# Minibinder design against a Methanoregula prophage maintenance system killer protein

This site on the prophage maintenance system killer protein from Methanoregula mixes aromatic rings and aliphatic surface with amides and charged side chains. A binder has to cover the nonpolar parts while offering partners to the polar groups it takes away from water.

Target sequence: MQDLSLEYIIALQKKVLSHDEQADLRIISEGNLLQLVFRVTMTDDPFSRAALAFWSLCAYPAFREGNRRTAYRLAEEILVSAGCRVDLPCPDVRALVQGIDAFTVEPEDVERAFRNAAVPVSPSGSER

Starting minibinder, 64 residues: MSEEERKIEELQREAERELEALRRAGDPSKKAQRAIRNLEDTLETLERIREILRAERRERGEEQ

The two are predicted to dock like this:
């Protein structure tokens, strides 16, 4: 499993905002980043890890901008490292974010959504 | 004390200040309760990180 770090998440935020020269990259809470890293590090299951990463950054923003996009990209990378990807349409991602904001979606709900949308990363790659 | 330890202590003070302010406000809303829980968890995590850093410094012989 690839090690998760504050530096990794910060670099990911820069990447997801790289096409916007006006983006405000400021970190508004290093504490929220540390807590996210700790929560994910304490969890072994890839879908639980991805769900915690997504939920935590959405519920506890760490950046001035890009929390939502960074959260989803980080979750995708956690799952890809484990041999999976999620094929979740943008409206469904938006619904998860809205539910987190409305206190109706918890990490377990995010995990279920990711598992239901999971697609194996080309396990038939020997067939390419 | 190392620079990493000083940074952790700074974050602890910030979180403690913010937590105290939220508790004084007494807002019963779910948003306030989620923020309080997050700060409580963050303080616990920061303390564990600080203990780890302090133990590492002892192993290097720098605490004297």
């Amino acid at each position: 499993m690839q090690d998760l770090s504050l530096e990794y998440i910060i670099a990911l935020q820069k990447k997801v905002l790289s096409h916007d020269e006006q983006a405000d990259l400021r970190i508004i809470s290093e504490g929220n980043l540390l807590q996210l890293v700790f929560r994910v590090t304490m969890t072994d299951d890839p879908f639980s890890r991805a769900a915690l990463a997504f939920w935590s950054l959405c519920a506890y923003p760490a950046f001035r901008e890009g929390n939502r996009r960074t959260a989803y990209r980080l979750a995708e990378e956690i799952l890809v490292s484990a041999g999976c990807r999620v094929d979740l349409p943008c409206p469904d991602v938006r619904a998860l974010v809205q539910g987190i904001d409305a206190f109706t979606v918890e990490p377990e709900d995010v995990e279920r959504a990711f598992r239901n949308a999971a697609v194996p990363v080309s396990p038939s790659g020997s067939e390419r | 004390m190392s620079e990493e330890e000083r940074k952790i202590e700074e974050l602890q003070r910030e979180a403690e200040r913010e937590l105290e302010a939220l508790r004084r406000a007494g807002d019963p809303s779910k948003k306030a309760q989620r923020a309080i829980r997050n700060l409580e968890d963050t303080l616990e995590t920061l303390e564990r990180i600080r203990e780890i850093l302090r133990a590492e410094r002892r192993e290097r012989g720098e605490e004297q």

Nothing here is measured in a laboratory: the structures are predicted, and each effect is judged from the computed interface.

The binder starts with helix 2 lying across the site. Its K30, K31 and R34 meet an aromatic patch formed by target W55, Y60 and F103. Binder N38, D41 and T42 face the more polar stretch from target G31 to R39, while binder T45 and R48 reach target F38. From helix 1, binder K7 and L11 contact target E30. Each mutant is made from the best design so far and compared with it.

## The binding face of helix 2

R34K gives a large predicted loss. The binder's arginine lies against target W55, A59, Y60 and F103 and hydrogen bonds to the backbone of target I100. With lysine, the binder cannot be placed reliably, so there are no new contacts to interpret. Both residues are cationic, which suggests that charge alone is insufficient here. The starting design stays.

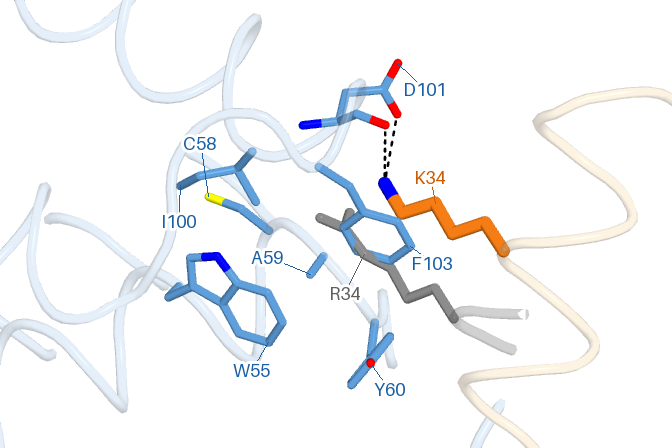
R34K, with the old side chain in gray, the new one in orange and target residues, including W55, Y60, I100 and F103, in blue. Throughout, dashed lines are the polar contacts of just the one model drawn; the description keeps to bonds found in a majority of the models.

T45A leaves the ranking about the same. Threonine, farther along helix 2, hydrogen bonds to target Q35 and rests on target F38. Alanine touches both but gives up that bond. Meanwhile, the backbone of binder N38 bonds to target Q35 and binder L46 settles against target L34, which may compensate. The replacement is not carried forward.

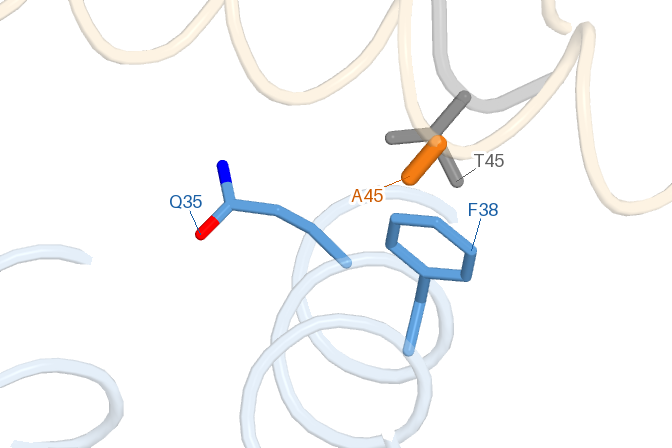
T45A beside target Q35 and F38.

With T42Q, the modelled interface improves. Threonine, in the middle of the binding face, contacts only target G31. Glutamine keeps that contact, extends to target Q35 and hydrogen bonds to target N32, although binder L11 loses touch with target E30. The longer side chain probably brings its amide to a partner that threonine cannot reach. This mutant becomes the best design so far.

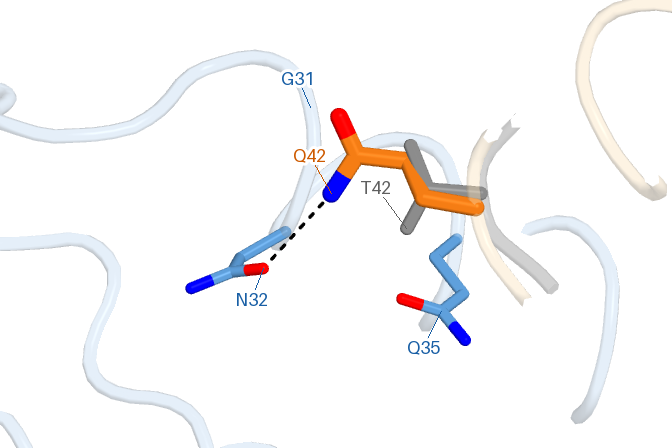
T42Q with target G31, N32 and Q35.

## The aromatic patch and target L34

R34F ranks far worse. In the T42Q design, the binder's arginine contacts target A59, Y60 and F103 and bonds to the target I100 backbone. Phenylalanine retains only the contact with F103. A ring may seem a natural match for an aromatic patch, but this one lacks arginine's flexible reach and cannot donate a hydrogen bond, which may explain the loss.

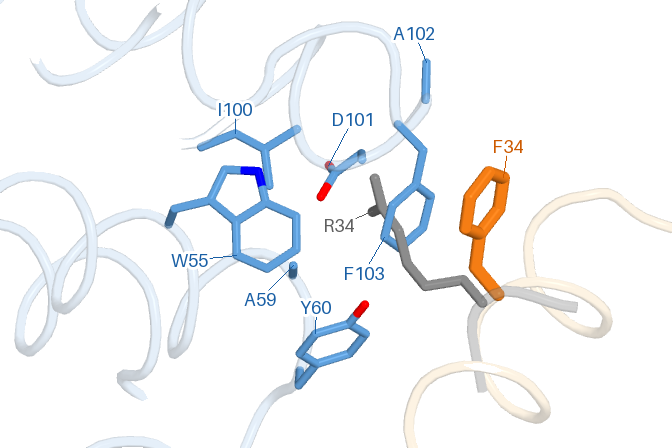
R34F among target residues including W55, A59, Y60, I100 and F103.

R34N is computed to be unfavorable. Asparagine touches target F103 and bonds through its own backbone to target Y60, but arginine's contacts with target A59 and I100 disappear. New hydrogen bonds join binder K30 to the target F103 backbone, binder N38 to target R39, and binder Q42 to the target G31 backbone, while binder D41 loses its salt bridge to target R39. The added bonds apparently fall short of what is lost, and arginine stays.

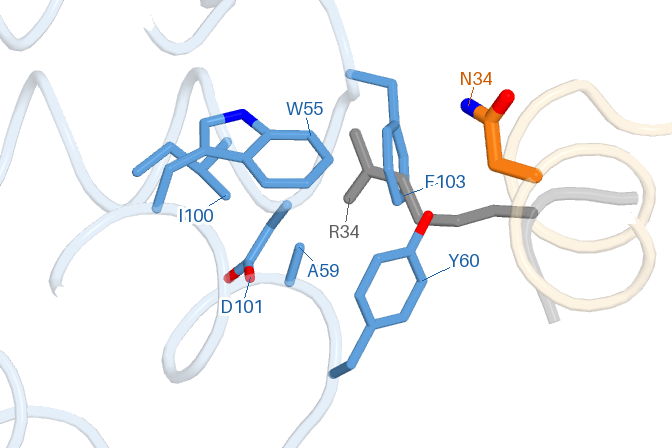
R34N with target W55, A59, Y60, I100, D101 and F103.

L46D causes the modelled interface to deteriorate sharply. This helix 2 leucine only grazes target L34, yet the aspartate mutant has no dependable bound arrangement. So light a contact does not explain the size of the effect. A carboxylate may be costly beside nonpolar surface, or aspartate may unsettle the binder's own helix. Leucine is retained.

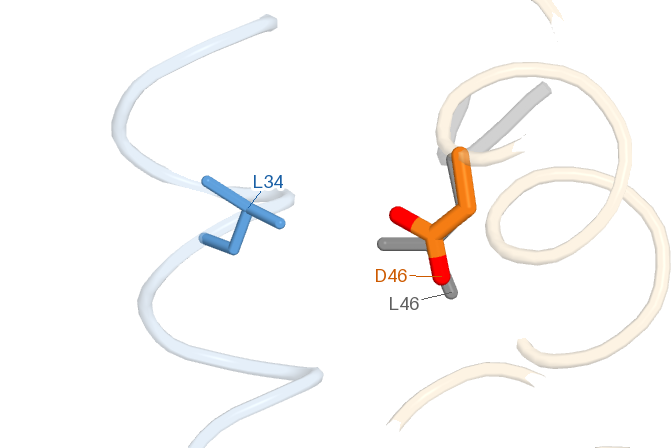
L46D next to target L34.

## Around target R39 and F103

N38F is predicted to impair binding severely. The binder's asparagine, a helical turn from its R34, hydrogen bonds to target N32 and leans on target Y60. Phenylalanine spreads over target N32, Q35, R39 and Y60 without that bond. The likely cost is that it covers polar groups while offering them no partner, so broader contact does not earn it a place in the design.

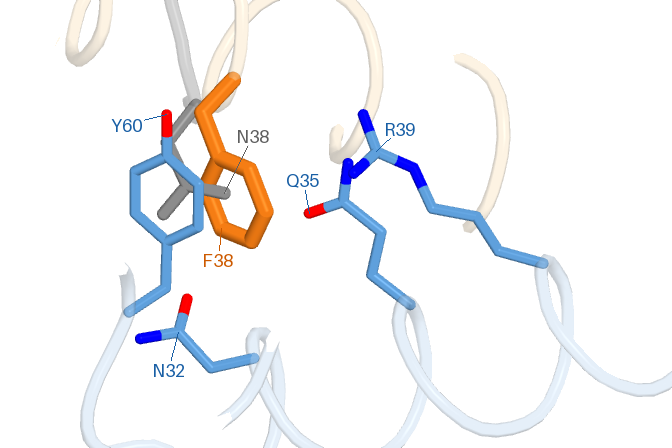
N38F amid target N32, Q35, R39 and Y60.

K30Y ranks worse than the best design so far. Lysine, early in helix 2, rests against target F103. Tyrosine does the same and adds a hydrogen bond to target E106, but binder R34 loses its contact with target Y60. The ring may gain its own interaction at the expense of the nearby arginine's fit. Lysine remains.

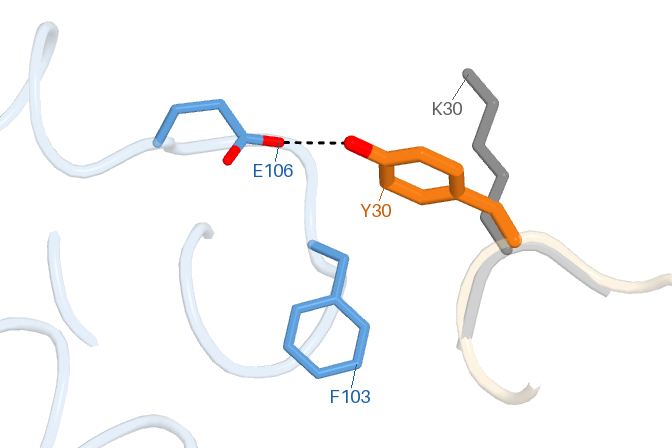
K30Y near target F103 and E106, with the old binder laid onto the new pose.

D41E yields a predicted gain. Aspartate and glutamate both form a salt bridge from this helix 2 position to target R39, so the differences lie elsewhere: binder N38 now also hydrogen bonds to target R39, and binder L46 sits against target L34. The extra methylene plausibly preserves the charge pair while letting the helix seat more comfortably. The best design so far is now D41E/T42Q.

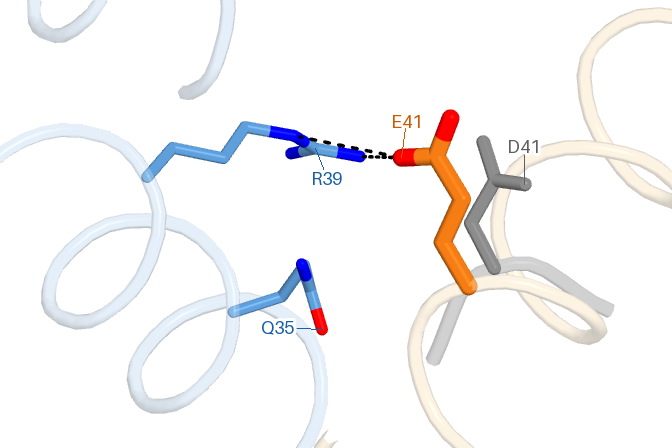
D41E beside target Q35 and R39.

## The binder's tail and the center of its binding face

E63P makes no appreciable difference to the ranking. The position lies in a loop near the binder's C terminus, where neither glutamate nor proline has a persistent contact with the target. Removing a charge and restricting the backbone there seem to matter little to the interface. The replacement is not kept.

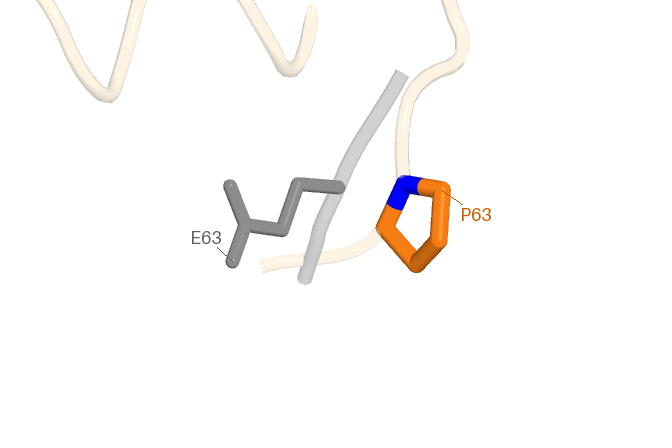
E63P, with the old binder laid onto the new pose and no target residue close enough to be drawn.

R34K, now made in the D41E/T42Q design, is computed to be strongly unfavorable. Lysine holds on to target F103 but loses arginine's contacts with target W55, A59 and Y60 and the bond to the I100 backbone. Farther along the helix, binder Q42 parts from target Q35, and binder L46 and I49 leave target L34. This suggests that arginine's flat guanidinium group helps position the whole helix in a way that lysine's amine cannot.

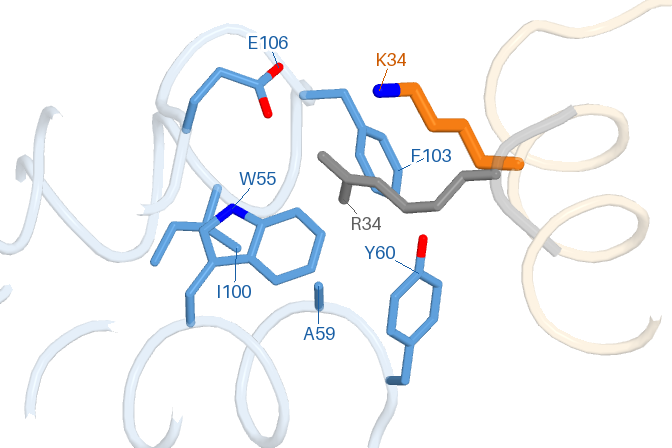
R34K with target W55, A59, Y60, I100, F103 and E106.

E41L brings a predicted loss. Where glutamate forms a salt bridge with target R39, leucine merely brushes target Q35 and R39. Binder N38 switches its hydrogen bond from target R39 to Q35 and binder I49 reaches target F38, but binder R34 and Q42 lose contact with target W55 and Q35, respectively. Since both acidic residues make the salt bridge, negative charge appears to be the useful feature here. Glutamate stays.

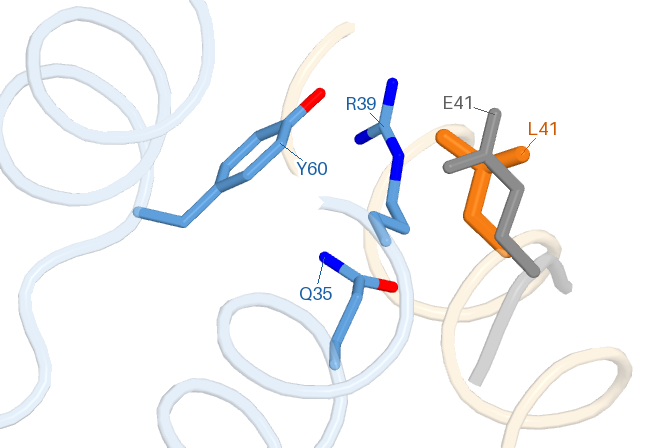
E41L near target Q35, R39 and Y60.

With Q42Y, the modelled interface deteriorates greatly. Glutamine lies against target G31 and Q35 and bonds to target N32, whereas tyrosine contacts target L34, Q35 and F38. Binder I49 also gains contact with target F38. However, binder K7 loses its salt bridge to target E30, binder T45 its bond to target Q35, and binder L46 its contact with target L34. The ring is probably too bulky for the space that glutamine fills, and it is not adopted.

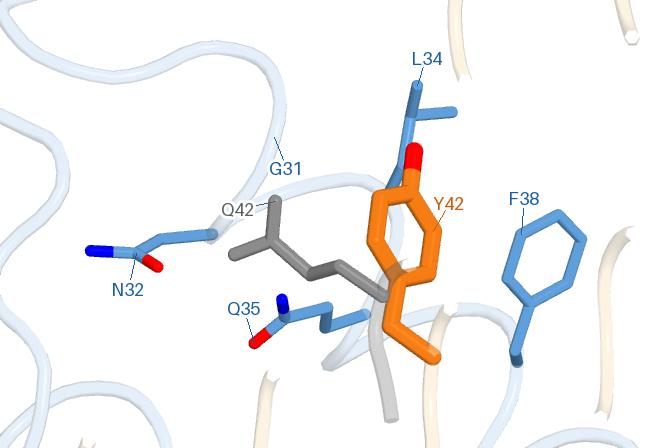
Q42Y among target G31, N32, L34, Q35 and F38.

## Along target Y60 and F103

K30R is computed to be roughly neutral. Like lysine, arginine lies against target F103, and it adds a hydrogen bond to that residue's backbone. Such a bond at the edge of an interface may do little more than replace one made with water. The best design so far keeps its lysine.

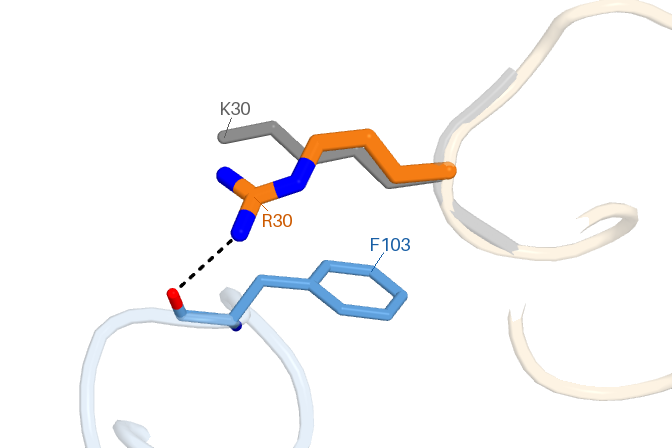
K30R beside target F103.

R34Y is predicted to impair binding. Tyrosine preserves contact with target W55 and F103, hydrogen bonds to target E106, and bonds through its backbone to target Y60. Binder K30 also gains a bond to the target F103 backbone. Arginine's contacts with target A59 and I100 are gone, however. The hydroxyl may recover some polar interaction that phenylalanine cannot, but the mutant does not displace D41E/T42Q.

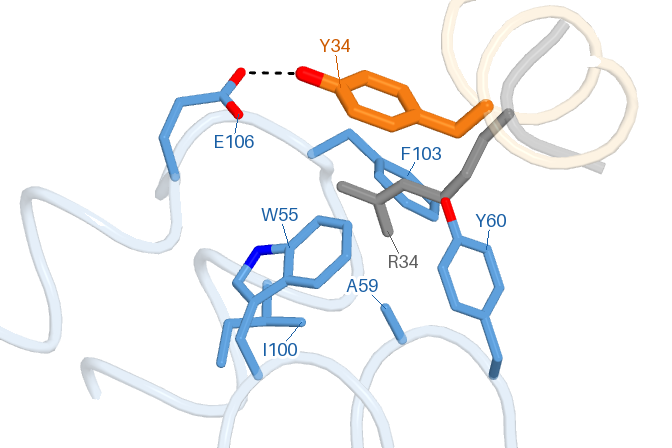
R34Y amid target W55, A59, Y60, I100, F103 and E106.

N38V ranks far below the best design so far. The binder's asparagine hydrogen bonds to target N32 and R39 while touching target Y60. Valine keeps the Y60 contact and bonds to target Q35 through its backbone, but the bonds to N32 and R39 vanish, and binder L46 leaves target L34. Together with N38F, this points to a need for the polar amide, since small and large nonpolar residues both fare badly.

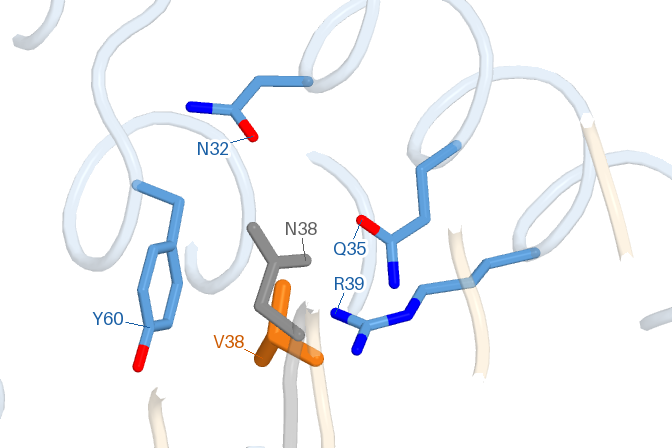
N38V with target N32, Q35, R39 and Y60.

R34I produces a large predicted loss. Isoleucine touches target Y60 and F103 but lacks arginine's reach to target W55, A59 and the I100 backbone. Binder N38 and Q42 gain hydrogen bonds to target Q35 as binder T45 loses its own, and binder K30 and L46 separate from target F103 and L34, respectively. A short, branched hydrocarbon seems unable to hold the helix as arginine does.

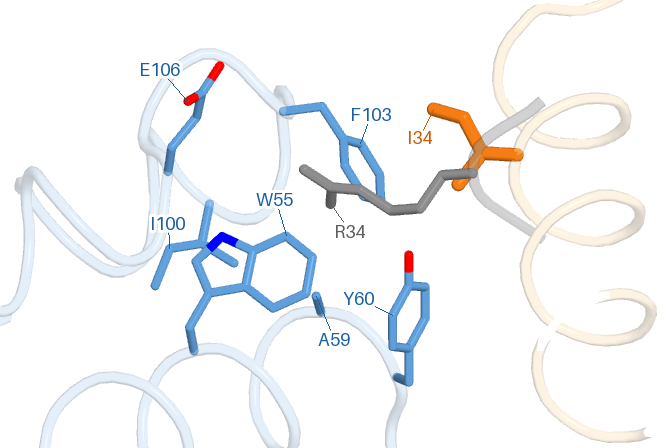
R34I among target W55, A59, Y60, I100, F103 and E106.

## The whole interface

The best design overall is D41E/T42Q. It ranks far better than the starting design, and its interface is predicted with confidence.

Final sequence: MSEEERKIEELQREAERELEALRRAGDPSKKAQRAIRNLEEQLETLERIREILRAERRERGEEQ

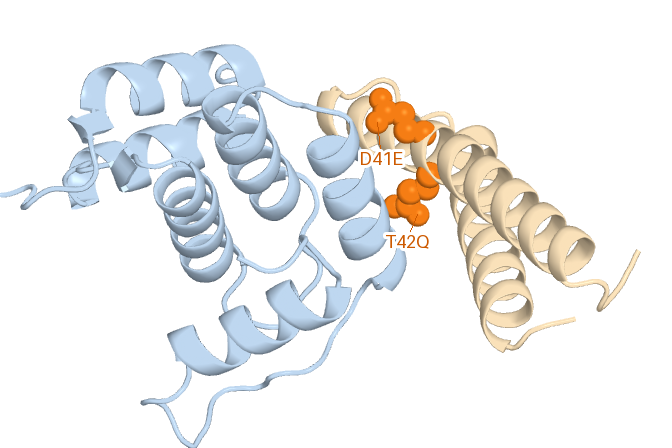
The whole final complex, with the target in pale blue, the binder in pale orange and the D41E/T42Q side chains as orange spheres.

The predictions favor a helix anchored by arginine at binder position 34, where it can lie against target W55, A59, Y60 and F103 while bonding to the I100 backbone. None of the replacements reproduces that bond. Lysine, phenylalanine and isoleucine bring large predicted losses, and asparagine and tyrosine more moderate ones.

In the center, they favor polar side chains of suitable length. Binder position 38 suits asparagine, which bonds to target N32 and R39. Position 41 suits an acid facing target R39, with glutamate ahead of aspartate, and position 42 suits glutamine, which reaches target N32 while covering G31 and Q35. The replacements to avoid are nonpolar or aromatic: phenylalanine or valine at 38, leucine at 41 and tyrosine at 42.

Toward the edges, the favored design sets binder L46 and I49 against target L34, binder K30 and K31 against target F103, and binder K7 opposite target E30, although positions 7, 31 and 49 are untested. Aspartate at binder position 46 and tyrosine at 30 are best avoided. The predictions leave room for arginine at 30, alanine at 45 and proline at 63, with no clear gain from any of them.